Mutating a minibinder against an EthD domain-containing protein

The target was an EthD domain-containing protein with this sequence: MVKVCGNYRWKDGARFDQVYYRTEHMRITRELLLPLGLQRLESDETQSAGEPKPGAIVASSNAYFLSLAAAQAALTLAGAKLLVDVPNFTDINPEIHVCAVTRQYHVGE

The starting minibinder had this sequence: MKKLEKEFKKKAKKFKKEFKKKLLKKGILTEEEIKNNLSVDVEYVKTKKGKLKIKVSFIYTLGTKNHPFIFYISFYFDSFDDLEEFLELV

Modelled complex:
Amino acid sequence: MVKVCGNYRWKDGARFDQVYYRTEHMRITRELLLPLGLQRLESDETQSAGEPKPGAIVASSNAYFLSLAAAQAALTLAGAKLLVDVPNFTDINPEIHVCAVTRQYHVGE
Amino acid sequence: MKKLEKEFKKKAKKFKKEFKKKLLKKGILTEEEIKNNLSVDVEYVKTKKGKLKIKVSFIYTLGTKNHPFIFYISFYFDSFDDLEEFLELV
């Protein structure tokens, strides 16, 4: 299992629309990646009491694929198109990482 | 040496052309977006241990000089045969 991680780090004066991100952007992402081998998609919103500090991750996503090759192909085909939607919710450039999922534990197995 | 460099440039140009064709056929990006905003770079790189690899970079740029949005990802391959196998997956 391989995942593509996208992280958004806060900077002074940034804009991040959490509602658009978890709704419209995730819908677009699912629709685009599903035919490219997407197995699981997650979005995350950092929980904090106050204004984010510069450098803090305010939102992230994880897209899961069966193999490194599948993740690379999906990202290569779809990454630019997903970037087209990013200005609709933020002025932060996402940081993209491709990670091997080395261990997963599920409660009750 | 010049023959190997010429063959590398030919194979790199072929890969770029074929990849852009596949991207256009899938309808993910428009022809103008591919032409104006997408760059595909193919280069030989030497690892710290001295091994030669093919680095392929996909760069997509949006926005303005003051507010650029950049998609950048790169992958490393041992040979053009491995790169061709990757192209068959896309």
């Amino acid at each position: 299992m391989v995942k593509v991680c996208g992280n958004y780090r806060w900077k002074d004066g940034a804009r991040f629309d959490q509602v658009y991100y978890r709704t419209e952007h995730m819908r677009i992402t699912r629709e685009l990646l599903l035919p490219l081998g997407l197995q699981r998609l997650e979005s995350d919103e950092t929980q904090s009491a106050g204004e984010p500090k510069p450098g803090a991750i305010v939102a992230s996503s994880n897209a899961y694929f069966l193999s490194l090759a599948a993740a690379q192909a999906a990202l290569t085909l779809a990454g630019a198109k997903l970037l087209v939607d990013v200005p609709n919710f933020t002025d932060i450039n996402p940081e993209i990482h491709v990670c091997a999922v080395t261990r997963q534990y599920h409660v009750g197995e | 040496m010049k023959k190997l460099e010429k063959e590398f440039k030919k194979k790199a140009k072929k890969f770029k052309k074929e990849f852009k064709k596949k991207l256009l056929k899938k309808g993910i990006l428009t022809e103008e977006e591919i032409k104006n905003n997408l760059s595909v770079d193919v280069e030989y790189v030497k690892t710290k241990k001295g091994k030669l690899k093919i680095k392929v970079s996909f760069i997509y740029t949006l926005g303005t000089k003051n507010h650029p949005f950049i998609f950048y990802i790169s992958f490393y391959f041992d040979s053009f045969d491995d790169l061709e196998e990757f192209l068959e997956l896309v």

All structures and binding effects described here are computed predictions, not measurements.

The first candidate combined E33D, F69M and F71M, and predicted binding suffered. On the binder's third strand, Phe71 had rested against target Leu75, Gly79 and Leu83, whereas Met71 kept only Gly79. Met69 traded target Thr90 and Asp91 for Asn93, and Asp33 made no lasting contact. Flexible chains may have covered this nonpolar surface less well than rings, though no mutation was isolated. The starting design remained the baseline.

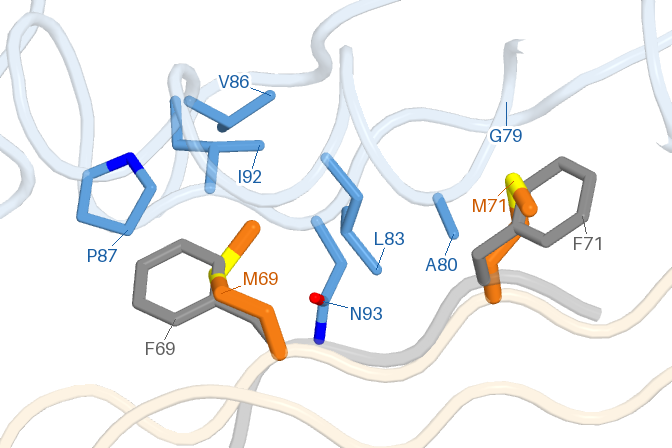
F69M and F71M are shown with old side chains in gray, new ones in orange, and target residues including Gly79, Leu83 and Pro87 in blue. Throughout, dashed lines are the polar contacts of just the one model drawn; the text goes by what most predictions agree on, which may be fewer bonds.

Benchmarked against the baseline, a candidate with F69W, F71L and I73L ranked about equally for predicted binding. Binder Trp69 kept most of the old ring's partners, Leu71 touched only target Gly79, and Leu73 met target Leu75 as isoleucine had. A tie can conceal opposing effects, so it did not show that each mutation was neutral. None was kept.

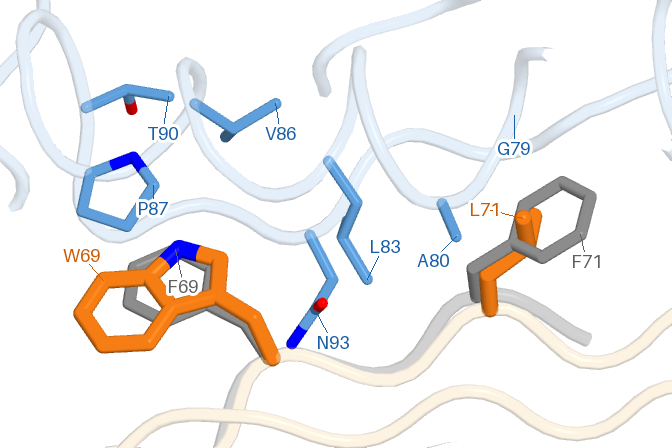
F69W and F71L are shown near target Gly79, Leu83, Val86 and Pro87.

Within the binder, F69W alone increased predicted affinity for the target. Like phenylalanine, tryptophan lay against target Leu83, Val86, Pro87 and Asp91, but it replaced packing on target Thr90 with a hydrogen bond to that residue's backbone. Its broad ring and NH donor probably suited a spot where nonpolar side chains adjoined exposed backbone. This candidate became the baseline.

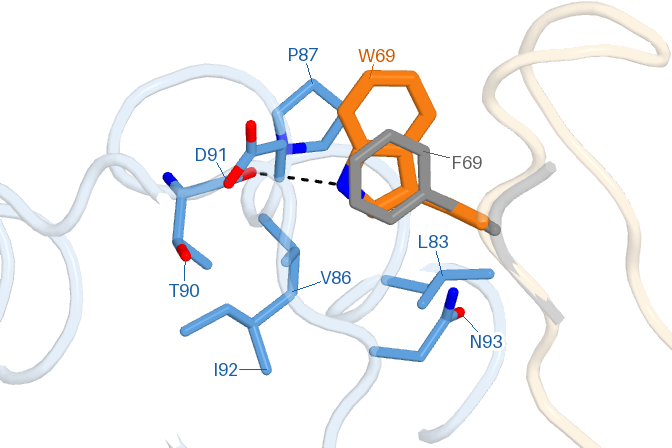
F69W is shown with target Leu83, Val86, Pro87, Thr90 and Asp91.

With F71L added, the binder was expected to bind worse. Binder Phe71 had spanned target Leu75, Gly79, Ala80 and Leu83, while leucine reached only Gly79 and Leu83. Glycine leaves a hollow on a helix surface, which the larger ring probably filled better. This loss may also have masked the benefit of F69W in the earlier tie. Phe71 stayed.

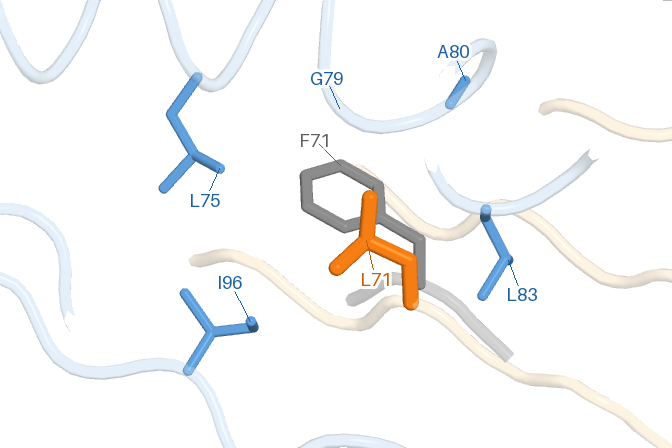
F71L is shown with target Leu75, Gly79, Ala80, Leu83 and Ile96.

The combination of E18D, E31K and L89A was strongly unfavorable for predicted binding. Binder positions 18 and 31 had no stable target contact before or after, and Ala89 settled against target Ala69, which leucine had only grazed. Elsewhere, binder Glu33 gained a salt bridge to target Lys81, but the hydrogen bonds from binder Pro68 to target Asn93 and from binder Trp69 to target Thr90 disappeared. The contacts did not reveal which mutation was responsible, and all were dropped.

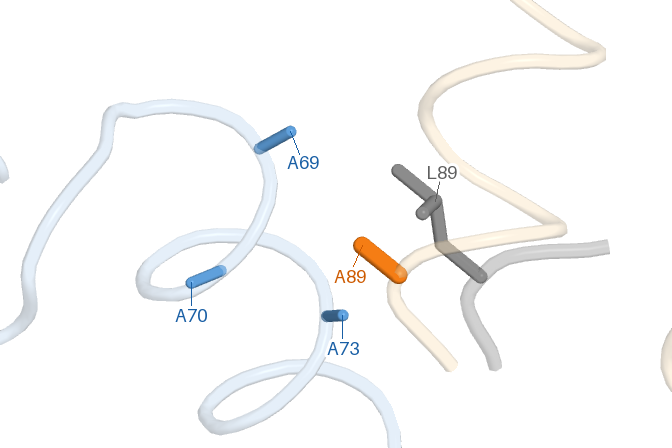
L89A is shown with target Ala69, Ala70 and Ala73.

Following L89I, the modeled complex showed essentially unchanged binding. From the binder's third helix, both leucine and isoleucine merely brushed target Ala69 and Ala73, so there was presumably little packing to gain or lose. The baseline kept Leu89.

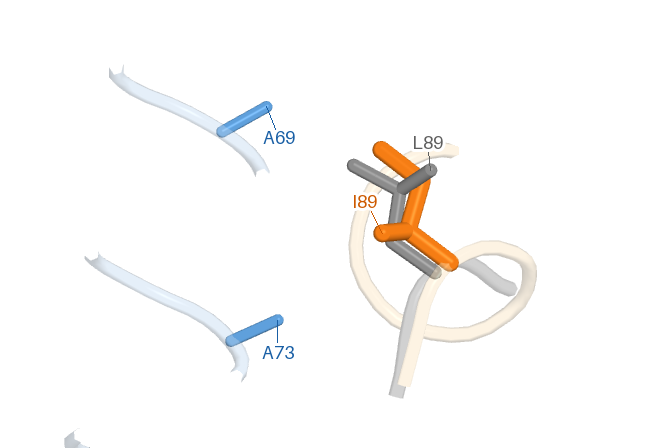
L89I is shown beside target Ala69 and Ala73.

As for S57T, predicted binding declined. Neither side chain at this site on the binder's second strand held a steady contact with the target. Even so, binder Pro68 and Trp69 lost their hydrogen bonds to the target, while gains included one from binder Tyr60 to the backbone of target Thr76. The extra methyl group may have acted indirectly by nudging the sheet. Ser57 was retained.

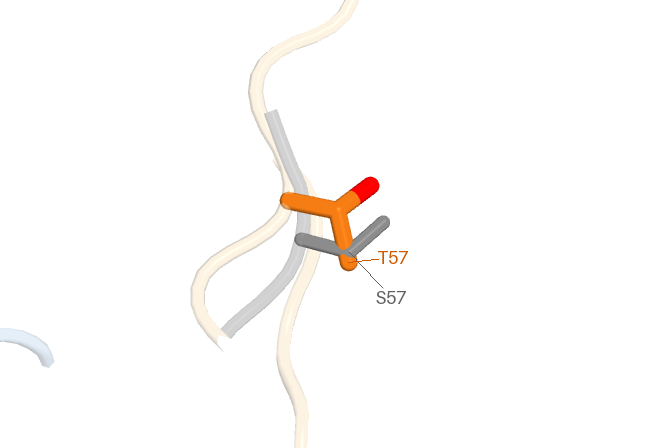
S57T is shown with no target residue close enough to be drawn.

Compared with the baseline, the H67K candidate ranked far lower for predicted binding. Neither residue in this binder loop engaged the target consistently, but nearby Pro68 and Ile70 lost their backbone hydrogen bonds to target Asn93. Binder Trp69 gained packing yet lost its bond to target Thr90. Lysine may have altered the loop that positioned the third strand, and it was not kept.

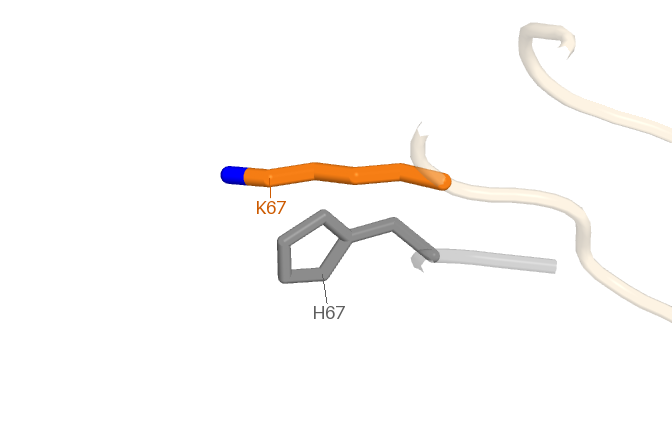
H67K is shown with the old binder laid onto the new pose and no target residue near enough to draw.

The Y60W mutation sharply decreased the binder's computed affinity. Binder Tyr60 had touched target Ala80 and Val84, but tryptophan kept only Ala80. Contacts also moved elsewhere, with binder Leu29 leaving target Ala80 and binder Leu62 leaving target Leu83. The bulkier ring may have crowded its neighbors off the target helix. The baseline was unchanged.

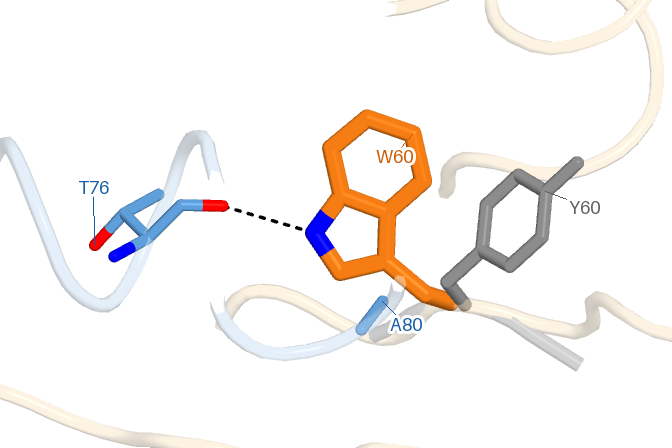
Y60W is shown with target Thr76 and Ala80, with the old binder laid onto the new pose.

When F71D was made, the binder was predicted to bind much worse. Binder Phe71 had covered target Leu75, Gly79, Ala80 and Leu83, but the aspartate candidate could not be placed reliably, so its contacts were unknown. Burying a charge without a partner is costly, which, together with the loss of the ring, was a likely explanation. The mutation was discarded.

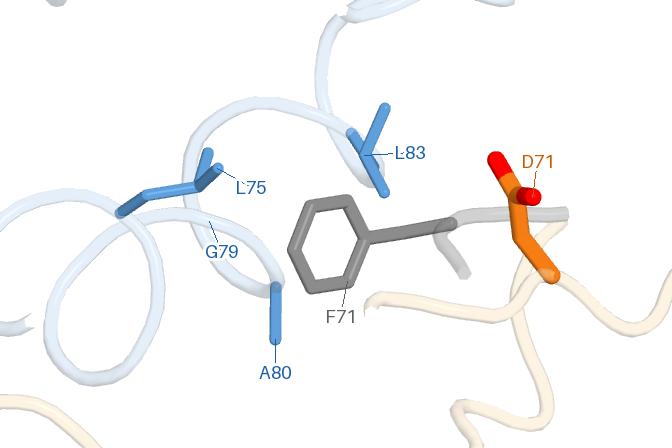
F71D is shown with target Leu75, Gly79, Ala80 and Leu83.

Together, Y60V, P68H and V90M were unfavorable for modeled binding. Binder Val60 exchanged target Val84 for Leu83, and binder Met90 exchanged target Ala73 for Thr76. The backbone hydrogen bonds from binder positions 68 and 70 to target Asn93 vanished, and binder Trp69 slipped off target Leu83. A loosened third strand was a plausible cause, but no single mutation could be blamed. None went forward.

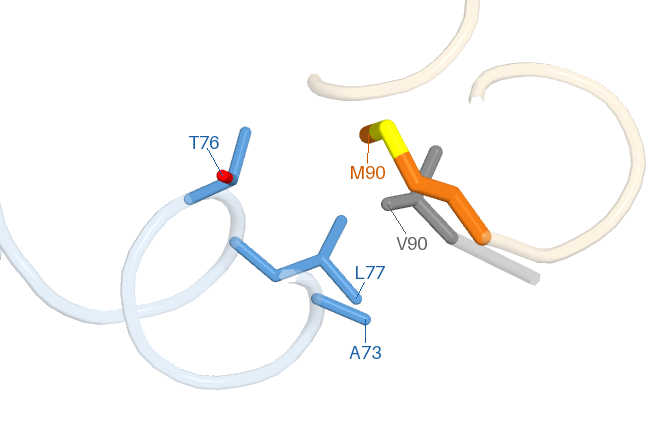
V90M is shown with target Ala73, Thr76 and Leu77.

Following I28A, L62T and L89A, the complex showed improved predicted binding. Binder Ala28 kept target Leu77 but gave up Leu32 and Lys81, Thr62 withdrew from target Leu83 and Val84, and Ala89 only skimmed target Ala73. Meanwhile, binder Gly27 gained a backbone hydrogen bond to target Lys81, binder His67 bonded to the backbone of target Asp91, and binder Tyr60 reached target Leu83.

Smaller side chains may have let the partners settle together differently. L89A had also been part of a strongly unfavorable set, a reminder that a group's outcome says little about each member. All three mutations joined F69W in the new baseline.

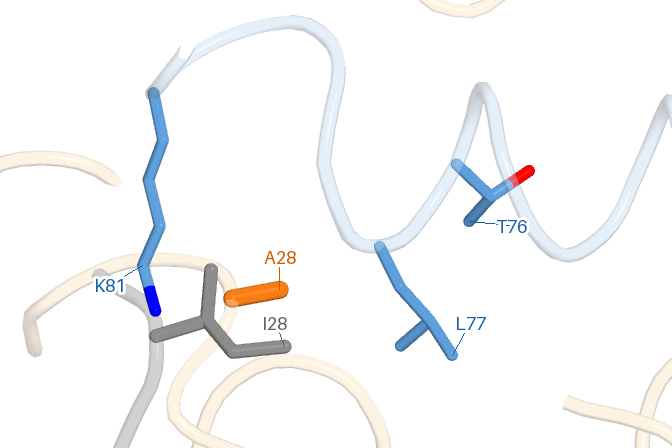
I28A is shown with target Thr76, Leu77 and Lys81, with the old binder laid onto the new pose.

In the case of A28D, H67Y and W69V, predicted binding suffered greatly. Binder Val69 retained only target Leu83 and Pro87 from tryptophan's broad footprint, and Tyr67 lost histidine's bond to target Asp91. Binder Asp28 took over from Gly27 in making a backbone hydrogen bond to target Lys81. Removing the large ring probably contributed, although it was not tested separately. The baseline stood.

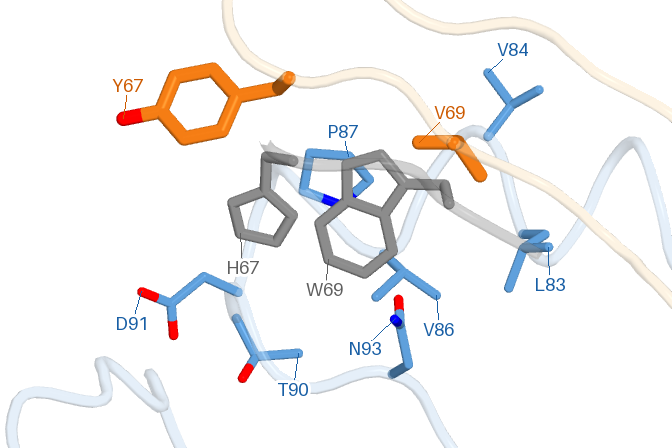
W69V and H67Y are shown near target Leu83, Pro87, Thr90 and Asp91.

Set against the baseline, the L23M candidate ranked far lower for computed binding. On the binder's first helix, leucine had scarcely reached target Thr76, while methionine packed against both Thr76 and Leu77. The contacts did not explain the drop, and they showed that touching more of the target need not help. Leu23 stayed.

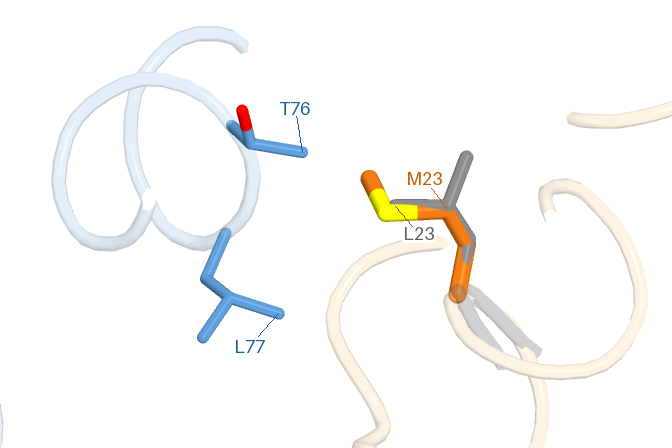
L23M is shown beside target Thr76 and Leu77.

Within the binder, Y60F, H67Q and P68Y together increased predicted affinity. Phe60 kept target Ala80 and Leu83 and added Val84, while binder Leu23, Leu29 and Thr62 gained packing on target Thr76, Ala80 and Leu83, respectively. Binder Gln67 and Tyr68 gave up their predecessors' hydrogen bonds to target Asp91 and Asn93. Closer nonpolar packing, perhaps helped by removing the hydroxyl at position 60, may have outweighed those losses, but the credit belonged to the set. It became the baseline.

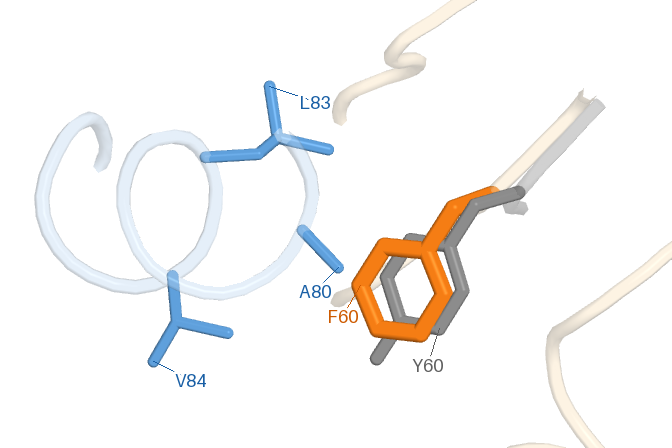
Y60F is shown with target Ala80, Leu83 and Val84.

With I59L, F60Y and I73L made, the binder was expected to bind less well. The restored Tyr60 held target Ala80 but lost Leu83 and Val84, and binder Leu29 left target Ala80. Binder position 59 still had no stable contact, and Leu73 still met target Leu75. This fitted a preference for phenylalanine at position 60 without proving it. The set was rejected.

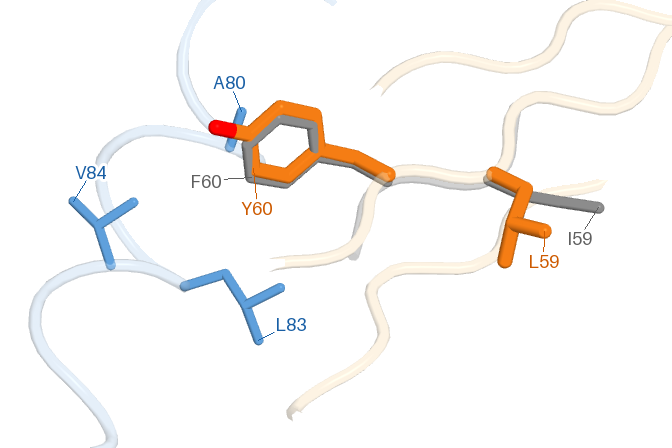
F60Y and I59L are shown with target Ala80, Leu83 and Val84.

A28V, L29R and F71Y were jointly very unfavorable for predicted binding, and the binder shifted on the target. Arg29 replaced packing on target Ala80 with a positive charge close to target Lys81. Binder Tyr71 bonded to the backbone of target Leu75 but lost target Ile96, Val28 made only glancing contacts, and binder Gly27 lost its hydrogen bond. Charge repulsion and a hydroxyl in a nonpolar hollow could both have contributed. The baseline was retained.

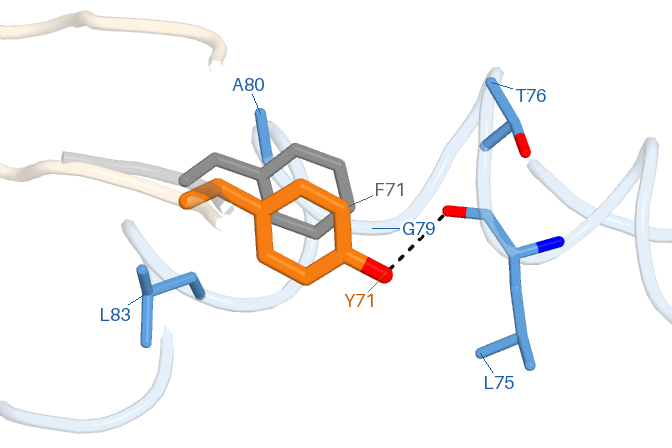
F71Y is shown with target Leu75, Gly79, Ala80 and Leu83, with the old binder laid onto the new pose.

Following I73L alone, the modeled complex showed impaired binding. Both binder side chains rested on target Leu75, so the contacts offered no explanation, though isoleucine's greater preference for strands may have mattered. The mutation might also have weighed on the earlier combinations that contained it. Ile73 was kept.

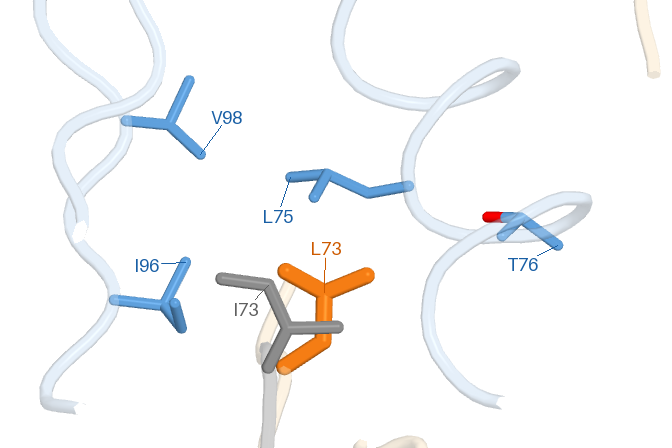
I73L is shown with target Leu75, Thr76, Ile96 and Val98.

The best design overall carried I28A, Y60F, L62T, H67Q, P68Y, F69W and L89A. It ranked far above the start for predicted binding, and its interface was modeled with confidence. Its sequence was: MKKLEKEFKKKAKKFKKEFKKKLLKKGALTEEEIKNNLSVDVEYVKTKKGKLKIKVSFIFTTGTKNQYWIFYISFYFDSFDDLEEFLEAV

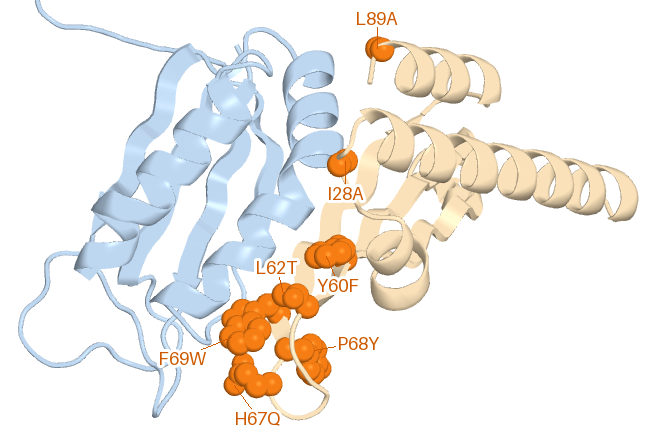
The whole final complex is shown with the target in pale blue, the binder in pale orange, and side chains that differ from the start as orange spheres.

The predictions favored a binder that covered the target's helical surface from Gln72 to Pro87 with nonpolar side chains and hydrogen bonded to the adjoining loop. The clearest preferences lay on the binder's third strand: tryptophan at 69 to cover target Leu83, Val86 and Pro87 and bond to Thr90, phenylalanine at 71 over target Gly79, and isoleucine at 73 against target Leu75. The backbone of binder Ile70 tied this strand to target Asn93. Phenylalanine at binder position 60 and a small residue at 28 were favored only as parts of combinations. Binder Phe19, Leu23, Lys26, Phe75, Phe86 and Val90 completed the cover around target Gln72, Thr76 and Leu77, while binder Gly27 bonded to target Lys81.

The predictions argued against a smaller or charged side chain at binder position 71, tryptophan at 60, methionine at 23 and leucine at 73, and less directly against a positive charge near target Lys81. They also disfavored threonine at binder position 57 and lysine at 67, which made no steady target contact themselves yet were accompanied by lost hydrogen bonds along the third strand.